# Sequence changes in a two-helix minibinder against an HHE cation binding domain protein

The target is the hemerythrin HHE cation binding domain-containing protein from Streptomycetaceae.

Target sequence: MAFSLTRHDAVDVLTRQHAQIRRGFYKAALPGPGRKRAFHQLMRLLSIHEAAEEAHVHPLARRVLRAGPAVTARRRAEEKQAKRLLTALLRTGPDGKGYVRQLGAARRAVLAHAAREEREEFPALRRAVGATRLRLLGAEVRLSQVYAPTRPHRWIDNEVTNKLAAPVLGPLDRIRDLYQAKRGR

Starting binder sequence: DPSQKLLDAMQEILKELNEELEKVESSGGSSDDADDVKNFKDYVKLMIKEHKKFMKAQKKKKKKKKK

Structure prediction before any mutation:
Amino acid sequence: MAFSLTRHDAVDVLTRQHAQIRRGFYKAALPGPGRKRAFHQLMRLLSIHEAAEEAHVHPLARRVLRAGPAVTARRRAEEKQAKRLLTALLRTGPDGKGYVRQLGAARRAVLAHAAREEREEFPALRRAVGATRLRLLGAEVRLSQVYAPTRPHRWIDNEVTNKLAAPVLGPLDRIRDLYQAKRGR
Amino acid sequence: DPSQKLLDAMQEILKELNEELEKVESSGGSSDDADDVKNFKDYVKLMIKEHKKFMKAQKKKKKKKKK
Repeated sequence: MAFSLTRHDAVDVLTRQHAQIRRGFYKAALPGPGRKRAFHQLMRLLSIHEAAEEAHVHPLARRVLRAGPAVTARRRAEEKQAKRLLTALLRTGPDGKGYVRQLGAARRAVLAHAAREEREEFPALRRAVGATRLRLLGAEVRLSQVYAPTRPHRWIDNEVTNKLAAPVLGPLDRIRDLYQAKRGR
Repeated sequence: DPSQKLLDAMQEILKELNEELEKVESSGGSSDDADDVKNFKDYVKLMIKEHKKFMKAQKKKKKKKKK
């Protein structure tokens, strides 16, 4: 089912991505020739999903929710822990010893984090943010994820990736930054 | 083609923004909501324009290297 700005908001977009991540973990756990591809697709999905939350969701939540700074600090701590587990998993790889155990640990951390967002942060955003604004945020998330880097390492190696950003992304990143500065004022 | 996929996505979002603006204006929505949609629409138009320039430049580079 394709998203529509007139019918779907940022919570709808992100919640569907949580379901996609859940299916991705299931597929990446399956033995056989498809595991490597499933693992790579999962890592890409996690990377672009986290980038969208960092860029568009957490800054808004920090400003508009009751106890926003505390809520977003807890979410970022959960993401940091998940990043550590995913980094170790990337080093092991889908053919490495201990992969299934490490994948399971990463799955538990990621899905627990997602569940807290769905129970607490997302409903609060819908109450705090006007419907039109939240639908626009959904479109903004969709747009940013289409042009975001597709390499799995960007979330994990953010400092290195920022220095090596592709030229095609640089002009679009600058345009996005100008829009966000204008909107936030 | 990732470059074309990006253009297609931006054009789809622009179409949705036009529909949303019509909905907001026809339903008597707030002028602040209409302005927010217009501002985001302008942003997406700028993104499309810049990306089309990039795609055109890349096609010229590929033609110059072809023999």

Every structure and every outcome below is a computational prediction; none comes from a binding experiment.

## 1. Round 1: D36Y + E50D

The first round pairs D36Y with E50D, both on the binder's helix 2, and predicted binding is sharply reduced. In the starting design, D36 sits lightly near the target's R133 and L136, while E50 lies against P171 and I175. The model gives no dependable placement for the pair, so the new contacts cannot be read. One plausible factor is the loss of a negative charge near R133. The starting design remains the best design so far.

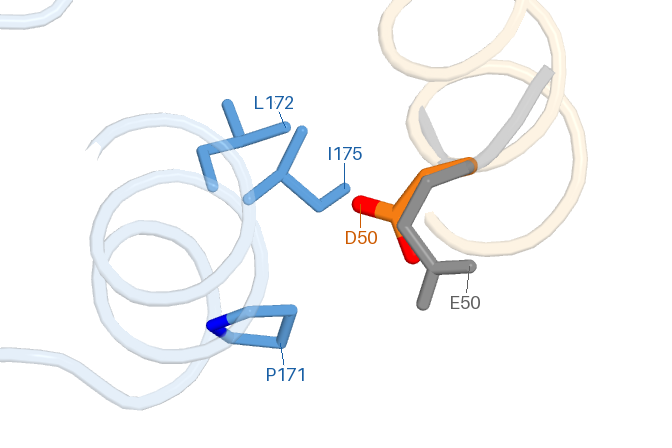
Close-up of E50D laid onto the earlier design's pose, with the old side chain in gray, the new one in orange and the target's P171, L172 and I175 in blue. Only one of the repeated predictions is pictured each time, with dashes for its possible hydrogen bonds; the text follows the consensus of the predictions, so the two can differ.

## 2. Round 2: Y43F + F54D

Two helix 2 aromatics change here, Y43F and F54D, and predicted binding is essentially unchanged. Y43 touches the target's L143, I175, R176 and Y179; F43 keeps only Y179. F54 rests on V168, a contact D54 does not hold. The binder shifts, so that I13 gains A139 while F40 loses Y179 and L46 loses I175. Keeping an aromatic ring at 43 may help to offset these losses. The swaps are not carried forward.

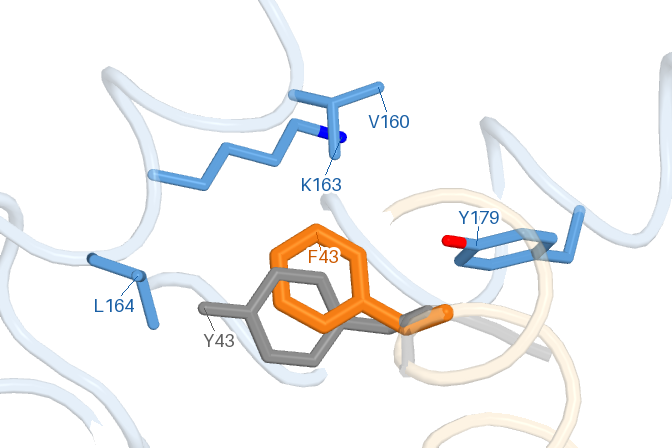
Close-up of Y43F with the old binder laid onto the new pose, showing the target's V160, K163, L164 and Y179.

## 3. Round 3: F40Q + E50D

With F40Q and E50D together, predicted affinity falls heavily. F40, midway along helix 2, packs against the target's L136, A139, E140 and Y179, and E50 against P171 and I175. Neither new side chain is placed reliably. Glutamine is polar and lacks the ring, which probably suits the nonpolar part of this surface less well, but E50D may share the blame. The best design so far stays as it was.

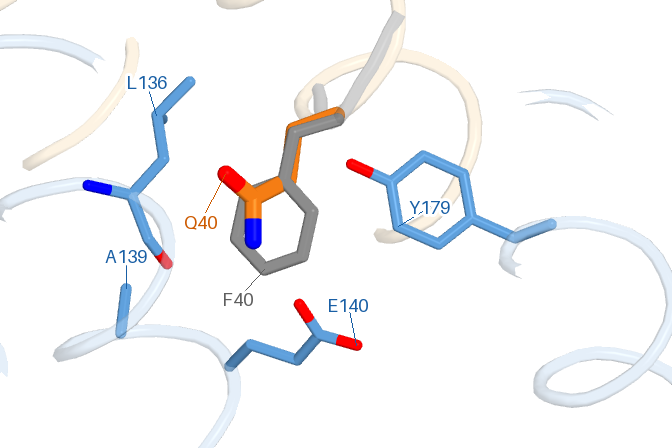
Close-up of F40Q laid onto the earlier design's pose, with the target's L136, A139, E140 and Y179.

## 4. Round 4: Y43V + F54M

This round combines Y43V and F54M, and it is expected to reduce affinity greatly. V43 reaches only I175 of the four target residues that Y43 touches, and M54 loses V168. L46, M47 and E50 also lose I175. In return, E20 gains a hydrogen bond to T132, and D35 and D36 each form a salt bridge with K182. These polar gains apparently do not make up for the smaller side chain at 43. Y43 and F54 are retained.

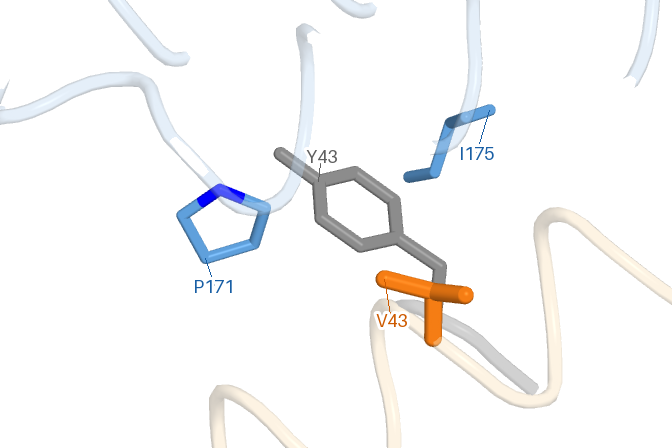
Close-up of Y43V with the old binder laid onto the new pose, showing the target's P171 and I175.

## 5. Round 5: E16Y + M47V

E16Y on helix 1 is joined by M47V on helix 2, leaving predicted binding about where it was. E16 packs on the target's S4 and L5, bonds through its side chain to the backbone of L5, and forms a salt bridge with R142. Y16 instead packs on L5, H8, R135 and A139. V47 keeps L172 but not I175. Elsewhere, M10 gains V146 and Y147 and H51 a hydrogen bond to Y147, while A9 loses V146 and both L17 and E20 lose L5. The new packing may roughly balance the lost charge pairing. Neither swap is kept.

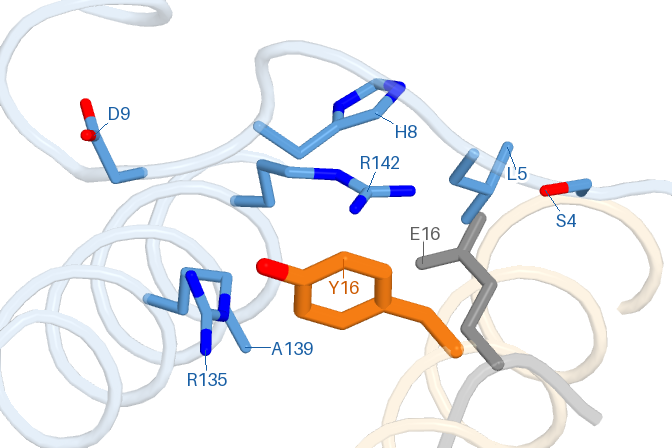
Close-up of E16Y, with the target's S4, L5, H8, D9, R135, A139 and R142.

## 6. Round 6: E16L + K23M

Two charged helix 1 residues become nonpolar through E16L and K23M, and predicted binding drops steeply. E16 brings its salt bridge with R142 and its bond to the L5 backbone; K23 sits near R135, a like charge. Removing K23's charge should ease that repulsion, yet no benefit shows. Leucine cannot pair with R142, which may matter, although the model places neither new residue dependably. The best design so far is unaltered.

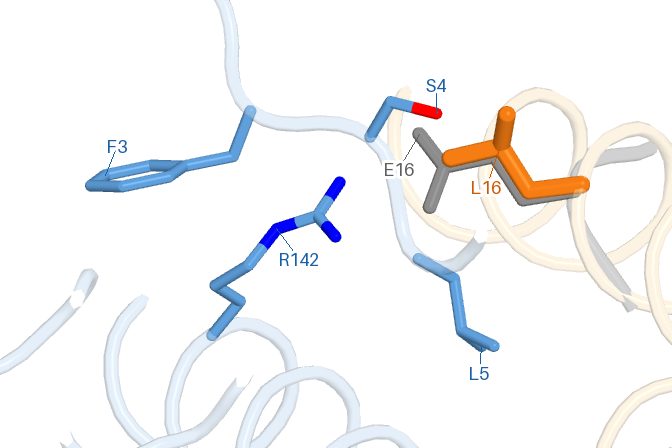
Close-up of E16L laid onto the earlier design's pose, with the target's F3, S4, L5 and R142.

## 7. Round 7: L17F + Y43T

L17F and Y43T, one on each helix, give a large predicted loss of affinity. F17 leaves L5 and packs on the target's R135, L136 and A139, a broader set of contacts. T43 keeps I175 and Y179 but loses L143 and R176. E16 and E20 both lose L5, and K23 no longer crowds R135. Threonine's small, ringless side chain may be one cause, though the pair cannot be separated. L17 and Y43 stay.

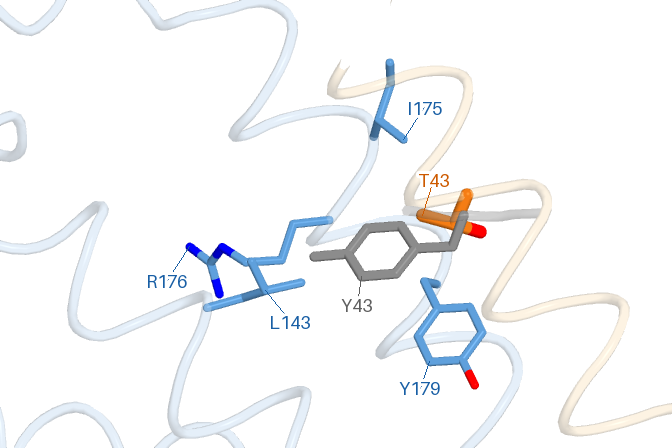
Close-up of Y43T, with the target's L143, I175, R176 and Y179.

## 8. Round 8: D33S + Y43I

Next come D33S and Y43I on helix 2, and predicted binding is reduced. S33 still packs on T132, as D33 does, so that contact gives no explanation. I43, by contrast, only grazes I175. The pose shifts, with I13 gaining A139 and L46 losing I175. Isoleucine is nonpolar but has no ring, and this may be why it fails to replace tyrosine's contacts. The earlier residues are kept.

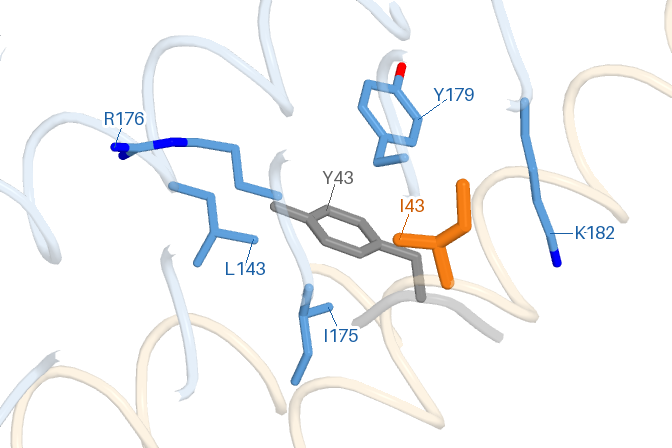
Close-up of Y43I, with the target's L143, I175, R176, Y179 and K182.

## 9. Round 9: M10Y + E16I

M10Y and E16I both fall on helix 1, and the predicted outcome is much poorer binding. M10 packs on L143 of the target, while E16 holds S4, L5 and R142. No trustworthy placement emerges for either replacement. Isoleucine, being uncharged, cannot keep the salt bridge with R142, a likely but unproven contributor. The best design so far does not change.

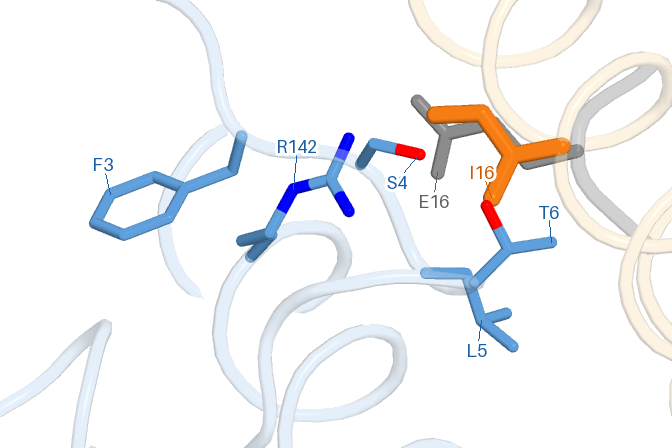
Close-up of E16I laid onto the earlier design's pose, with the target's F3, S4, L5, T6 and R142.

## 10. Round 10: V37I + N39Y

On helix 2, V37I and N39Y together are expected to reduce affinity strongly. I37 trades L136 for T132. N39 has only slight contact with Y179 and K182, whereas Y39 packs on I175, R176 and Y179. F54 also gains R151. Against this, the pose shifts, E16 loses its salt bridge with R142, E20 loses L5, and K23 moves away from R135. The lost charge pair may contribute, but the contacts do not fully explain so large a drop. Both swaps are set aside.

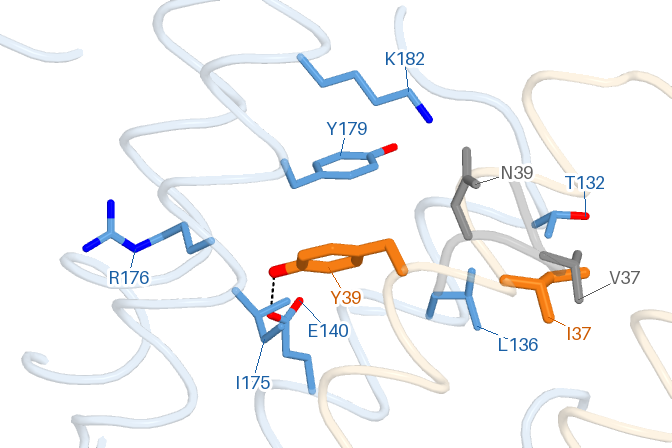
Close-up of N39Y and V37I, with the target's T132, L136, E140, I175, R176, Y179 and K182.

## 11. Round 11: E16D + E50S

E16D and E50S shorten one side chain on each helix, and predicted binding is reduced. D16 keeps the salt bridge with R142 but loses S4, L5 and the bond to the L5 backbone. S50 makes no lasting contact with the target. V24 gains T132, while L17 loses L5 and L46 loses I175. Shorter side chains probably have less reach at both sites. The glutamates remain.

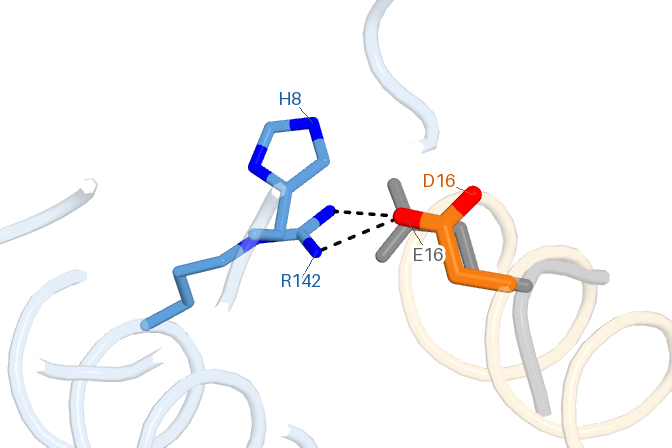
Close-up of E16D with the old binder laid onto the new pose, showing the target's H8 and R142.

## 12. Round 12: V37T + Y43S

With V37T and Y43S, predicted affinity is lower. T37 still packs on L136, but S43 holds nothing on the target. The binder shifts: E20 gains packing and a hydrogen bond at T132, while L17 loses L5 and both L46 and E50 lose I175. Serine is small and polar, so it probably cannot fill tyrosine's place. The best design so far carries on unchanged.

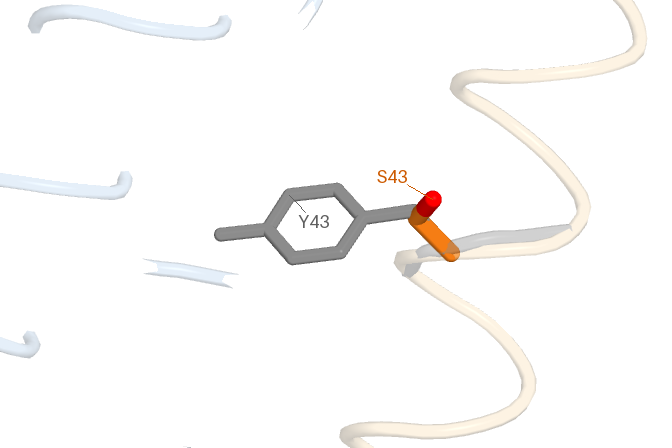
Close-up of Y43S with the old binder laid onto the new pose; no target residue is close enough to be drawn.

## 13. Round 13: E20R + E50W

E20R reverses a charge on helix 1 and E50W adds a large ring on helix 2; predicted binding is severely reduced. E20 packs on L5 and pairs with R135. R20 gains a hydrogen bond to T132 but faces R135 with a like charge, a plausible source of trouble. W50 packs on V168, P171 and L172, so added contact there does not rescue the design. A9 loses V146, and K23 moves away from R135. Neither swap is adopted.

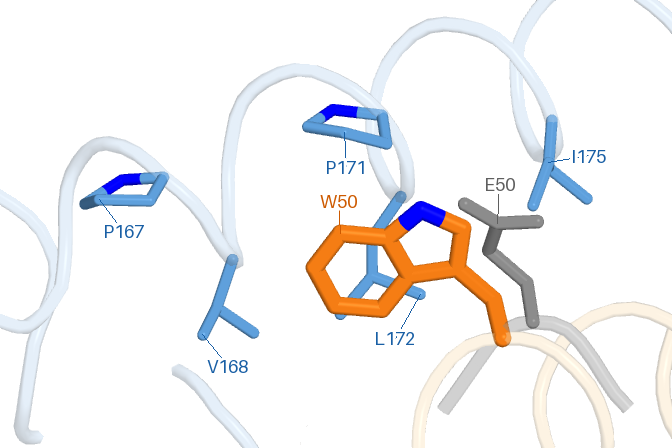
Close-up of E50W, with the target's P167, V168, P171, L172 and I175.

## 14. Round 14: E20L + Y43K

E20L is tried with Y43K, and predicted binding is much the same. L20 gives up L5 and the salt bridge with R135 to pack on T132, R135 and L136. K43 has no lasting target contact. As the pose shifts, L17 exchanges L5 for A139, V24 gains T132 and D33 forms a salt bridge with R133; F40 loses Y179 and M47 loses L172. The gains around L20 may offset the loss of Y43's contacts. The pair is not carried forward.

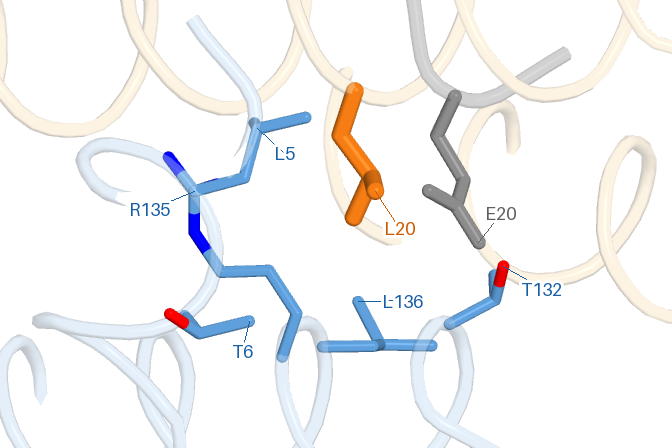
Close-up of E20L, with the target's L5, T6, T132, R135 and L136.

## 15. Round 15: Y43M + H51Y

Y43M and H51Y, both on helix 2, bring a predicted reduction in binding. M43 packs on P171, R174 and I175 but loses L143, R176 and Y179. H51 only brushes V168 and L172; Y51 packs on V168. E20 also loses L5. Methionine is nonpolar but not aromatic, which may limit it as a stand-in for tyrosine. The existing residues are retained.

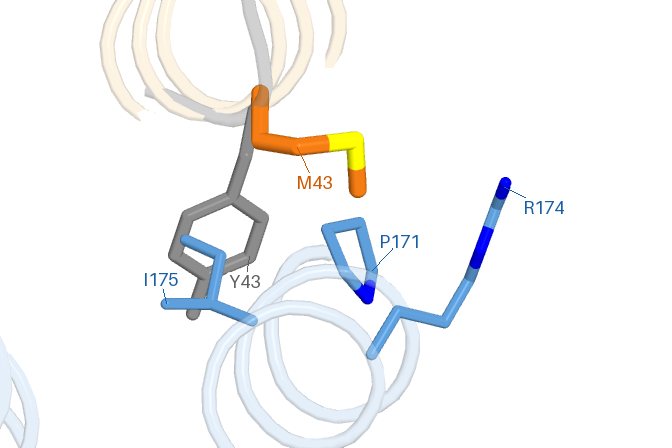
Close-up of Y43M with the old binder laid onto the new pose, showing the target's P171, R174 and I175.

## 16. Round 16: E16Y + Y43I

E16Y returns, now beside Y43I, and predicted affinity is greatly reduced. The model settles on no reliable position for either side chain, so the fate of E16's contacts with S4, L5 and R142, and of Y43's with L143, I175, R176 and Y179, stays unclear. Losing both the charge at 16 and the ring at 43 may be costly. The starting design is still the best design so far.

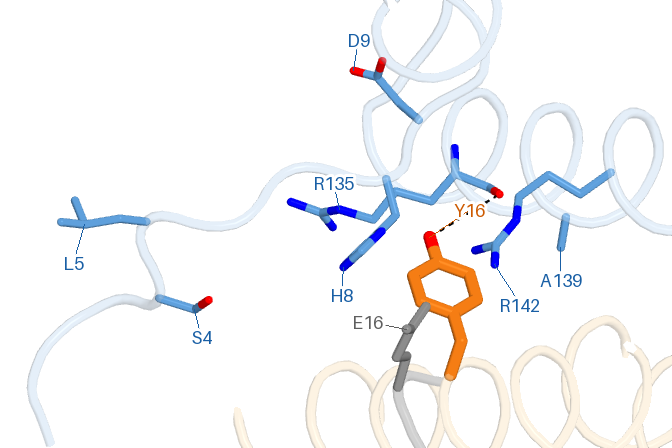
Close-up of E16Y, with the target's S4, L5, H8, D9, R135, A139 and R142.

## 17. Round 17: E20L + D32Q

E20L appears again, this time with D32Q, and predicted binding is improved. L20 packs on T132, R135 and L136, as in round 14, while Q32 barely meets R133. L17 gains A139, V24 gains T132 and D33 pairs with R133. The costs are L6's contact with Y147 and those of E16 and L17 with L5. Leucine's nonpolar packing may outweigh the lost charge pair, though D32Q could also contribute. Both swaps are carried forward in the new best design so far.

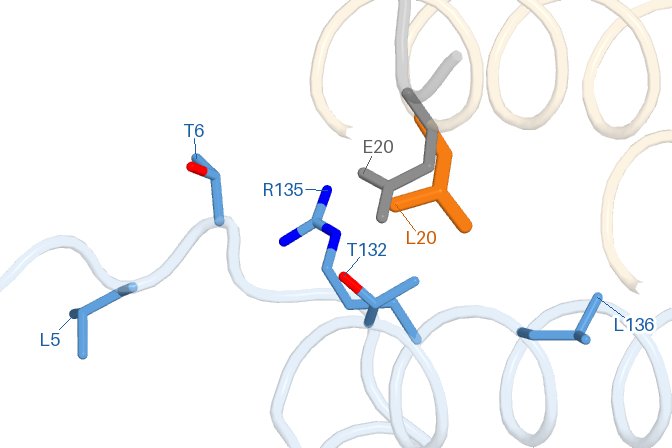
Close-up of E20L, with the target's L5, T6, T132, R135 and L136.

## 18. Round 18: L6R + H51Q

Building on that design, L6R and H51Q are expected to enhance affinity. L6 packs on V146; R6 packs on V146 and Y147. H51 has only faint contact with V168 and L172, whereas Q51 forms a hydrogen bond to Y147. M10 gains V146 and Y147, while A9 loses V146 and L17 loses A139. The added contacts around Y147 may explain the gain, but the two swaps cannot be ranked. Both are kept.

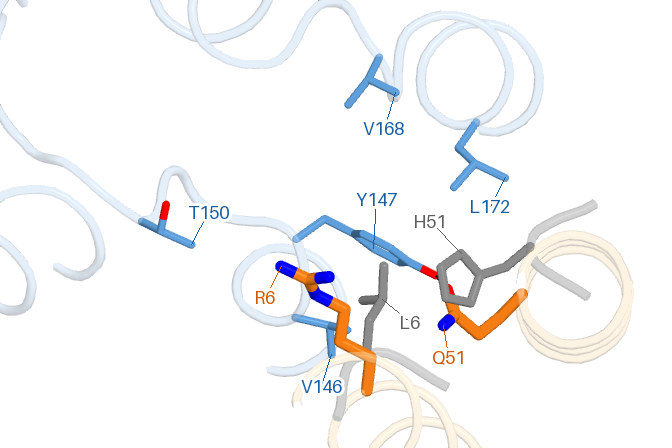
Close-up of L6R and H51Q, with the target's V146, Y147, T150, V168 and L172.

## 19. The final design and what the target favors

The overall best is the round 18 design, which combines L6R, E20L, D32Q and H51Q and has better predicted binding than the starting design.

Final binder sequence: DPSQKRLDAMQEILKELNELLEKVESSGGSSQDADDVKNFKDYVKLMIKEQKKFMKAQKKKKKKKKK

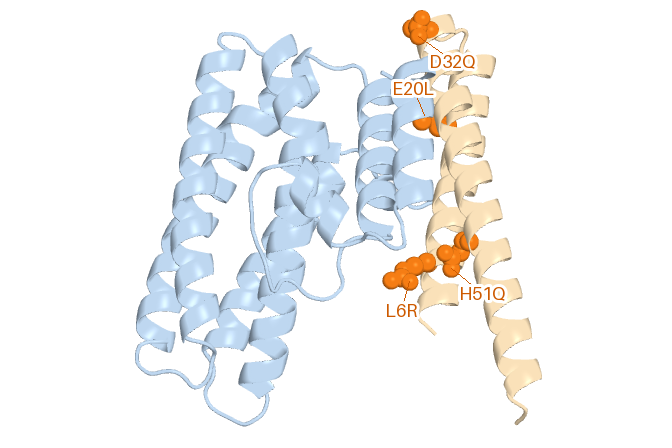
The whole final complex, with the target in pale blue, the binder in pale orange and the side chains that differ from the start as orange spheres.

On helix 2, the predictions favor an aromatic residue at 43, facing the target's L143, I175, R176 and Y179. Phenylalanine roughly holds the level, whereas valine, isoleucine, threonine, serine and methionine all appear in weaker pairs. Lysine holds level only alongside E20L. F40 similarly offers a ring to L136, A139, E140 and L143, though its one replacement, glutamine, is tested only with E50D.

On helix 1, leucine at 20 is favored for packing near T132 and R135; arginine there puts like charges together and fares badly beside E50W. Glutamate at 16 is the safer choice because it can pair with R142. Tyrosine is tolerated once, but leucine and isoleucine occur only in much weaker pairs, and aspartate keeps the salt bridge without preserving predicted binding.

Acidic residues at 33 and 36 suit R133, with both forming salt bridges in the final model. Near V146 and Y147, the favored set is R6, M10 and Q51, which combines packing with a hydrogen bond. E50 is best left alone for now: aspartate, serine and tryptophan all accompany losses, though never as single swaps.

The predictions therefore advise against small or ringless side chains at 43, added positive charge facing R135, and giving up the negative charge opposite R142 without compensating contacts. Because every round changes two residues, these remain preferences to test one at a time.